Substitutions in an antibody Fv against a Marinomonas Fis family regulator

The starting design is an antibody Fv that sits across helices, a strand and adjoining loops of a Fis family transcriptional regulator from Marinomonas. All structures and binding effects here are computed, not measured, and may be mistaken.

Target, possibly a single domain of the protein: MVESSREVTLPACSSLLCIFMKKSDKKIDNALRSALTNVCEAALGKVDGFVWLTHVVNYNAFPNSLKIICVFETDEALANAIGAKQDDFFYLLINRELSAVNIQLNKLRQQVGFDTEEACERSHGGKWNERLAKLQPSMKLH

Starting design: VH: EVKLQESGPSLVKPSQTLSLTCSVTGDSITSGRWSWIRQFPGNRLEYMGFVSYDGSTYYNPSLKSRISITRDTSKNQYYLDLNSVTTEDTAVYYCANGRLGYWGQGTTVTVSS VL: DIELTQSPATLSVTPGNSVSISCRASQSLLDIYGRQILFWYQQKSHESPRLLIKYAKILASGIPSRFSGSGSGTDFTLSINSVETEDLAVYFCQQREEDGITFGGGTKLEIK

Computed backbone of the complex, before any changes:
């Protein structure tokens, strides 16, 4: 059971929720998702232990509200990656891909975080919705 | 290293409750989720459910209301109760951690008159 | 519920040859940004299942490199290059989406 059964697609824009977004926010959302897809695909082939990434965002406070979370499978894999300075790889790649779609983050290193499936399992039973909600306490769903 | 071990009866009569215990060492059941899985004759695996670090549970809908998973954090054990068993509940029963990386050895339970 | 259909049900192979086992999901397993909640397990006779492949493509710790996973969305493949006699086992795919955990029906690999 791990992280899967009760874990709906985390911070995903459902088609219904996307219909209610402002047109300008929808355009930014599409660009952001395209850029982060490129980041994920590049990192999966290069960084051992990296398994996926996600983001949380409140478009009323964009771009400062954007948090990008790079998820590793285990605490050990993340520690090894940090020890090999592979967090710098993520910072550079994220900045490059976001810049390519005209998104600039004012505090990139504060807006990019790292987490593990192991830690989420330990503290939240694999429920990423609950874990990620703490990263955006001002984020509201209407 | 996390280790899990199932214990309980190997023979249960139809209509009775199957009750199993999983003893966990190397990790606390107040951390993460703790699963029950069974394997029928012919190899088919069925995920039965879990109890989580906070005591909440998930149950496979196919088991309807027959299943109950509980825990005793002071003993670091969690339990499976499956009510109103039939011969179709004959299986090998496994406990496993939430990420299914550590499994017990399994215990065979036969439901027969 | 997401159903997983494995094929073939049984597979016989001469040692040294390569095999592929298919797993098809009734719905896409692709989560945000490439996360695919598809796992492969190996179960040898009289043993509990052992994790082989994580997130469709990532080799679990201690698993020989002759094993690999591929596929995306609904169609996934476990490949074993140069099968060895110790690979005699039943192989299962498993998904962990929001509607619960389900396993494929299993593929029995026999060694000729």
């Amino acid at each position: 059971m791990v992280e899967s059964s009760r874990e709906v697609t985390l911070p995903a824009c459902s088609s219904l929720l996307c219909i209610f977004m402002k047109k300008s926010d929808k355009k930014i959302d599409n660009a952001l998702r395209s850029a982060l897809t490129n980041v994920c695909e590049a990192a999966l082939g290069k960084v051992d232990g990296f398994v996926w990434l996600t983001h949380v965002v409140n478009y009323n406070a964009f771009p400062n509200s954007l948090k990008i979370i790079c998820v590793f499978e285990t605490d050990e894999a993340l520690a090894n990656a940090i020890g090999a300075k592979q967090d710098d790889f993520f910072y550079l790649l994220i900045n490059r891909e976001l810049s390519a779609v005209n998104i600039q983050l004012n505090k990139l290193r504060q807006q990019v975080g790292f987490d593990t499936e192991e830690a989420c399992e330990r503290s939240h039973g694999g429920k990423w919705n609950e874990r990620l909600a703490k990263l955006q306490p001002s984020m509201k769903l209407h | 290293e996390v280790k899990l071990q199932e214990s309980g009866p190997s023979l249960v009569k139809p209509s009775q409750t199957l009750s199993l215990t999983c003893s966990v060492t190397g990790d606390s059941i107040t951390s993460g989720r703790w699963s029950w899985i069974r394997q029928f004759p012919g190899n088919r695996l069925e995920y039965m459910g879990f109890v989580s670090y906070d005591g909440s549970t998930y149950y496979n809908p196919s088991l309807k209301s027959r299943i109950s998973i509980t825990r005793d954090t002071s003993k670091n054990q969690y339990y499976l109760d499956l009510n109103s068993v039939t011969t179709e509940d004959t299986a090998v029963y496994y406990c496993a951690n939430g990420r299914l990386g550590y499994w017990g050895q399994g215990t065979t339970v036969t439901v027969s008159s | 519920d997401i159903e997983l259909t494995q094929s073939p049900a049984t597979l016989s192979v001469t040692p040294g040859n390569s095999v592929s086992i298919s797993c098809r999901a009734s719905q896409s397993l692709l989560d945000i940004y490439g996360r695919q909640i598809l796992f492969w397990y190996q179960q040898k006779s009289h043993e509990s299942p052992r994790l082989l492949i994580k997130y469709a493509k990532i080799l679990a710790s201690g698993i020989p490199s002759r094993f690999s996973g591929s596929g995306s969305g609904t169609d996934f493949t476990l490949s074993i290059n140069s099968v060895e006699t110790e690979d005699l086992a039943v192989y299962f795919c498993q998904q962990r989406e929001e509607d619960g955990i389900t396993f494929g029906g299993g593929t029995k690999l026999e060694i000729k």

Numbering runs sequentially along each chain. Heavy-chain G32, R33 and Y53 meet the target stretch from E121 to G125, while heavy-chain R99 and light-chain K54 form salt bridges with target E73. Light-chain Y33 lies against target helix residues R33, L36, T37 and C40 and strand residues L53 to H55. Nearby, light-chain R35 rests on target W52, and light-chain Y55 and I58 on target V51.

The first variant pairs heavy-chain F50->L with light-chain G100->D, and predicted affinity is essentially unchanged. Neither position holds a steady contact before or after, although the pose shifts and light-chain Y33 trades some neighbours for target W52 and L132. The starting design remains the incumbent, the best so far.

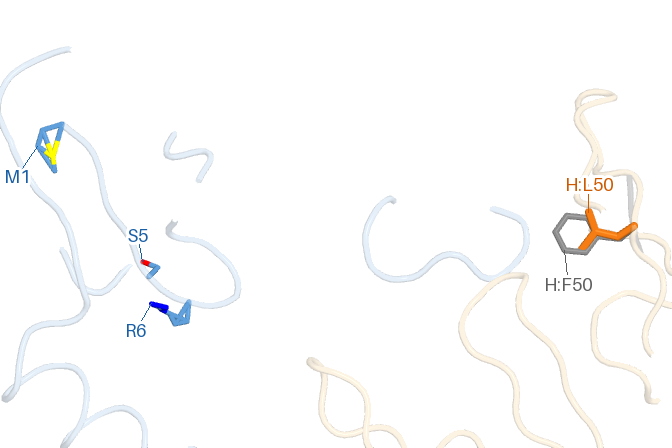
Heavy-chain F50->L, with the old side chain in gray, the new in orange, and target M1, S5 and R6 in blue. In every panel, a dashed line is a polar contact in that particular model; the text counts only contacts that most of the models share.

Heavy-chain T57->P with light-chain Y33->T gives a large predicted loss, and the Fv cannot be placed reliably. Heavy-chain T57 has no steady contact, whereas the tyrosine spans helix and strand and hydrogen-bonds to target H55. Threonine is probably too short to do that, though proline could also disturb CDR-H2.

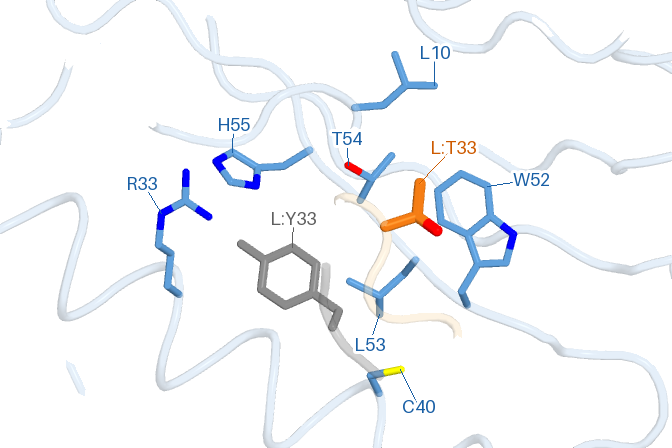
Light-chain Y33->T, overlaid on the earlier pose, with target R33, C40 and W52 to H55.

With heavy-chain R99->H and light-chain D99->Q, predicted affinity falls sharply. In a shifted pose, histidine touches target E117 and E121 but lacks the arginine's salt bridge to E73. The light-chain position has no steady contact either way, so the likelier cause is a shorter, mostly neutral side chain facing an acidic patch.

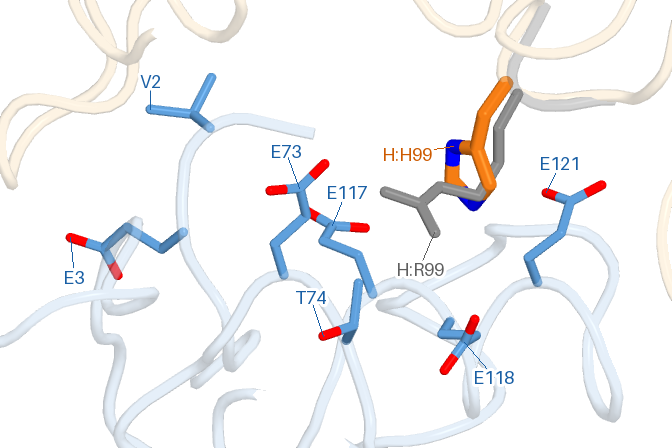
Heavy-chain R99->H, with target E73, E117, E118 and E121.

Combining heavy-chain R33->F and light-chain Y33->N is predicted to impair binding severely. No dependable pose emerges. Phenylalanine cannot reproduce the salt bridge to target E121, and asparagine lacks the tyrosine's broad ring, so either could be responsible.

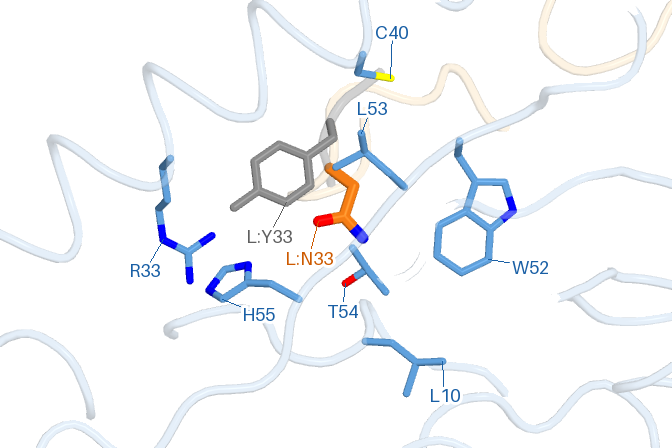
Light-chain Y33->N, overlaid on the earlier pose, with target R33, C40 and W52 to H55.

Heavy-chain R33->Y with light-chain D31->Q also brings a large predicted loss and an uncertain pose. The aspartate has no steady contact, which casts suspicion on removing the arginine, a partner of both target E121 and the G125 backbone.

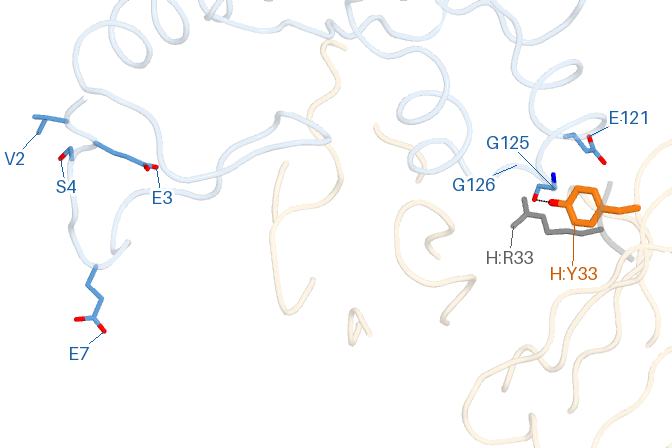
Heavy-chain R33->Y, with target E7, E121, G125 and G126.

With light-chain I32->T and E97->R, predicted affinity rises. The isoleucine only grazes the target, whereas threonine, in a shifted pose, lies against target W52 and T54 and hydrogen-bonds to T54 and the L53 backbone. A hydroxyl plausibly suits the polar groups along this strand. The new arginine has no steady contact, and the glutamate it replaces merely brushes target R6, but the charge reversal may still contribute. Heavy-chain R99 also gains contact with target E117. Both substitutions carry forward in the new incumbent.

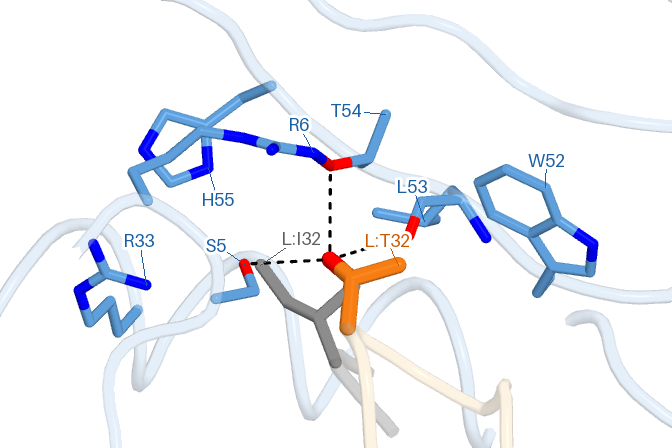
Light-chain I32->T, with target R33, W52, L53, T54 and H55.

Heavy-chain R33->M plus light-chain R96->L produces a large predicted loss against this incumbent, with no reliable placement. Light-chain R96 has no steady contact to lose. Methionine keeps much of arginine's length but none of its charge, suggesting that reach alone does not satisfy target E121.

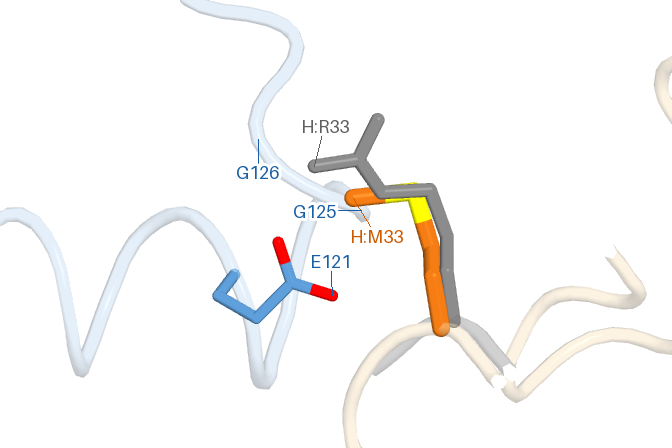
Heavy-chain R33->M, overlaid on the earlier pose, with target E121, G125 and G126.

For heavy-chain S31->L and S52->D, predicted affinity decreases steeply, and the pose is unresolved. The serines only skim target R122 and G125, respectively, so their contacts do not explain the result. Added bulk, or a carboxylate near an acidic surface, may be unwelcome.

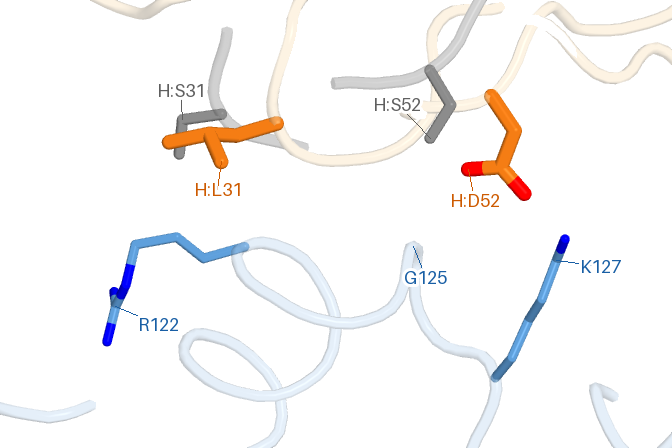
Heavy-chain S31->L and S52->D, with target R122, G125 and K127.

Light-chain G34->V together with Y55->A is predicted to impair binding. The pose shifts and valine finds target T37 and C40, where glycine offers little. Alanine, however, gives up the tyrosine's contacts with target V51 and W52 and its hydrogen bond to E117. The new packing apparently fails to compensate, or valine itself strains the loop.

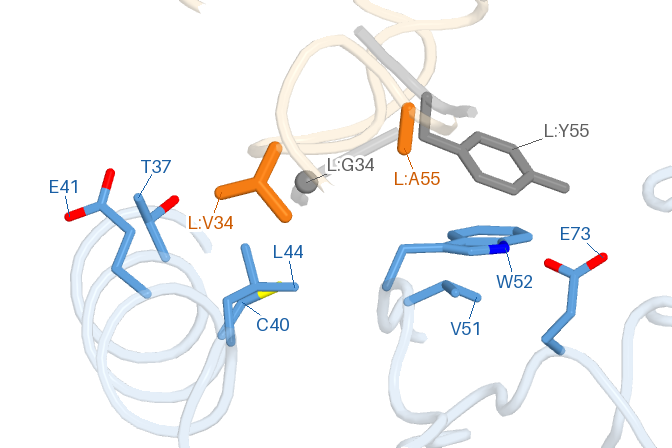
Light-chain G34->V and Y55->A, with target T37, C40, V51 and W52.

Heavy-chain G32->L and Y53->V give a large predicted loss. Leucine meets target E118, but the glycine's backbone hydrogen bond to R122 is gone. Valine only brushes target R122, whereas tyrosine covers S123 to G125 and hydrogen-bonds to the S123 backbone. The shifted pose also loses the incumbent's salt bridge between light-chain D99 and target K127, suggesting that this whole side of the interface loosens.

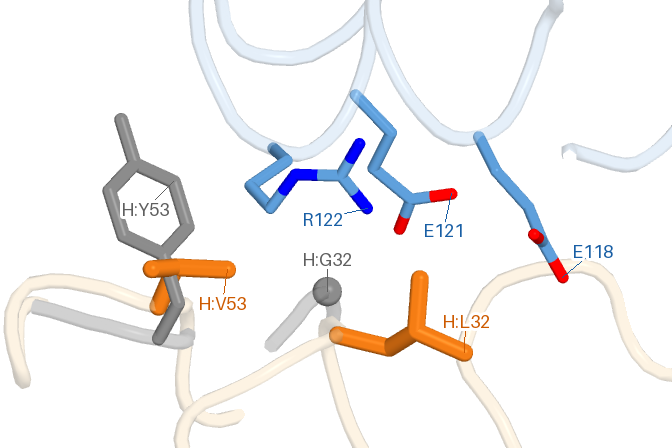
Heavy-chain Y53->V and G32->L, the old binder overlaid on the new pose, with target E118, E121 and R122.

With heavy-chain R33->K and light-chain Y33->F, predicted affinity falls a long way, conservative as both substitutions look. Lysine keeps the hydrogen bonds to target E121 and G125 but not the salt bridge. Phenylalanine, in a shifted pose, leaves the tyrosine's site for target W52, W128, N129 and L132, giving up hydrogen bonds to H55 and the L53 backbone. The hydroxyl may help hold the ring in place, but the two effects cannot be separated.

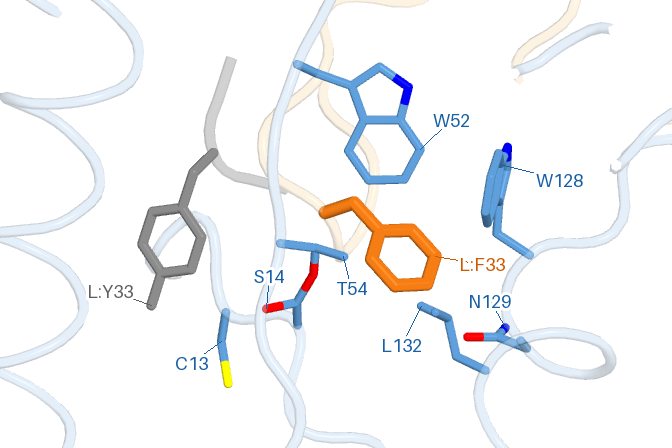
Light-chain Y33->F, the old binder overlaid on the new pose, with target W52, W128, N129 and L132.

Pairing heavy-chain R99->K with light-chain R35->M is predicted to impair binding greatly and leaves no trustworthy pose. In the incumbent, both arginines form salt bridges with target E117, and the heavy-chain one also pairs with E73. Methionine removes a charge, and lysine probably spans neighbouring carboxylates less well than arginine's broad guanidinium group.

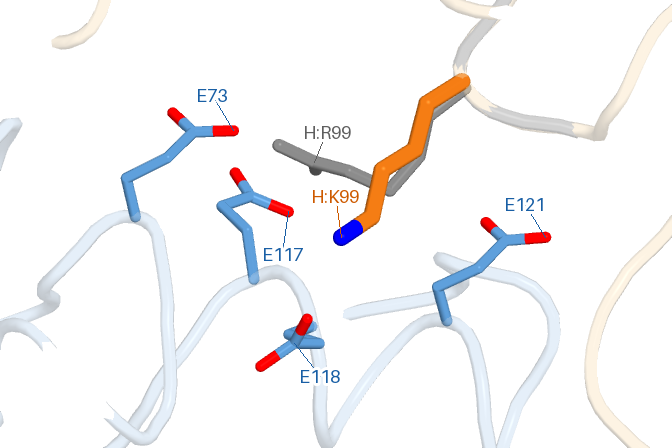
Heavy-chain R99->K, overlaid on the earlier pose, with target E73, E117, E118 and E121.

Light-chain D31->I and T32->Y yield a large predicted gain. Tyrosine surrenders the threonine's hydrogen bonds but stays against target W52 and T54 and extends to W128 and L132. Covering this aromatic and aliphatic surface probably outweighs the lost bonds. Light-chain position 31 has no steady contact before or after, though it could act through loop shape or charge. As the pose shifts, light-chain Y55 gains target E73 and heavy-chain R99 loses its packing against E117. This variant becomes the incumbent, with both substitutions kept.

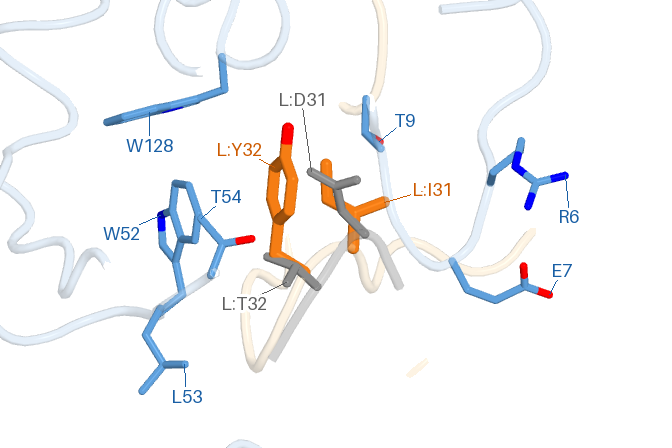
Light-chain T32->Y and D31->I, with target W52, L53, T54 and W128.

With light-chain Y32->W and R35->K, predicted affinity decreases. Tryptophan touches the same target residues as tyrosine, so its extra size buys no new partner. Lysine stays on target W52 but loses the salt bridge to E117, and light-chain Y55 loses target E73. The missing salt bridge is a plausible cause, although a poorer fit of the larger ring is not excluded.

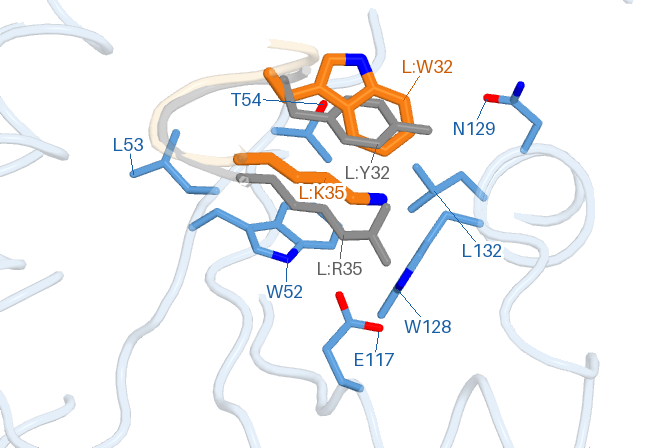
Light-chain Y32->W and R35->K, with target W52, T54, E117, W128 and L132.

Heavy-chain G32->L with R33->L gives a predicted loss. The leucines lie along target E121, R122 and G125, and the backbone hydrogen bond to E121 survives. The salt bridge goes, however, as do the hydrogen bonds to the target R122 and G125 backbones. Nonpolar contact seems an incomplete replacement here.

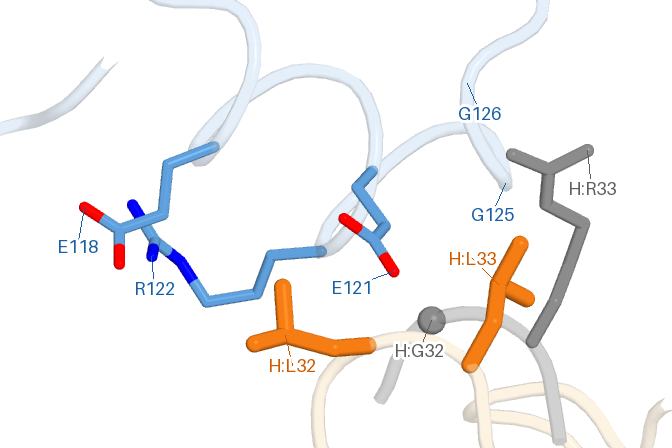
Heavy-chain R33->L and G32->L, with target E118, E121, R122 and G125.

For heavy-chain S31->E and R33->Y, predicted affinity falls sharply. Glutamate finds no steady partner, and tyrosine keeps the hydrogen bond to target G125 but only rests against E121. In the shifted pose, heavy-chain R99 takes up a salt bridge with target E121, while heavy-chain G32 loses its bond to target R122 and light-chain D99 loses target K127. Pairing that glutamate from another loop apparently does not make up the difference.

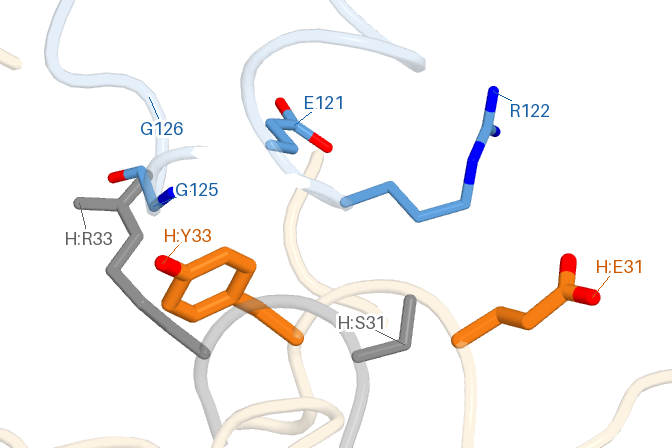
Heavy-chain R33->Y and S31->E, with target E121, R122, G125 and G126.

The best design overall carries light-chain D31->I, I32->Y (by way of threonine) and E97->R, with the heavy chain unchanged. It shows a large predicted gain over the start, and its interface is modelled with confidence.

Final design: VH: EVKLQESGPSLVKPSQTLSLTCSVTGDSITSGRWSWIRQFPGNRLEYMGFVSYDGSTYYNPSLKSRISITRDTSKNQYYLDLNSVTTEDTAVYYCANGRLGYWGQGTTVTVSS VL: DIELTQSPATLSVTPGNSVSISCRASQSLLIYYGRQILFWYQQKSHESPRLLIKYAKILASGIPSRFSGSGSGTDFTLSINSVETEDLAVYFCQQRREDGITFGGGTKLEIK

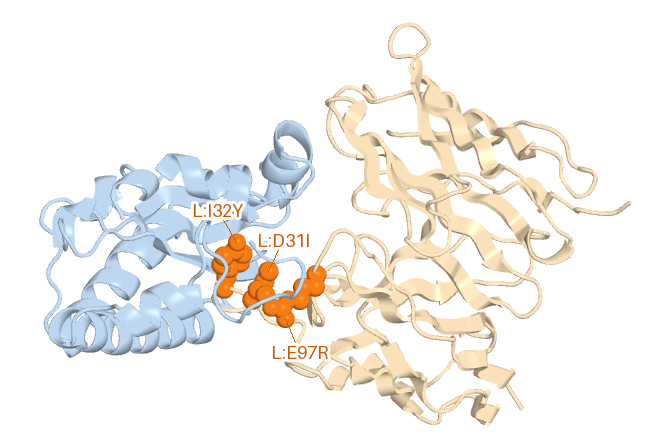
The final complex, with the target in pale blue, the binder in pale orange, and side chains that differ from the start as orange spheres.

Against this target, the predictions favor aromatic rings around the strand and arginines facing the glutamates, though the substitutions come in pairs and each residue's share is inferred. Light-chain position 32 does best as a tyrosine reaching target W52, W128 and L132. Light-chain Y33 supplies a ring between helix and strand and a hydrogen bond to target H55, light-chain Y55 covers target V51 and E117, and heavy-chain Y53 covers target S123 to G125.

The favored charge pairs, binder first, are heavy-chain R33 with E121, heavy-chain R99 and light-chain K54 with E73, light-chain R35 with E117, and light-chain D99 with K127. Heavy-chain position 32 is best left as glycine, bonded backbone to backbone with target R122. The predictions argue against shrinking the interface tyrosines, adding bulk or negative charge at heavy-chain positions 31, 32 and 52, and replacing the salt-bridging arginines, even with lysine.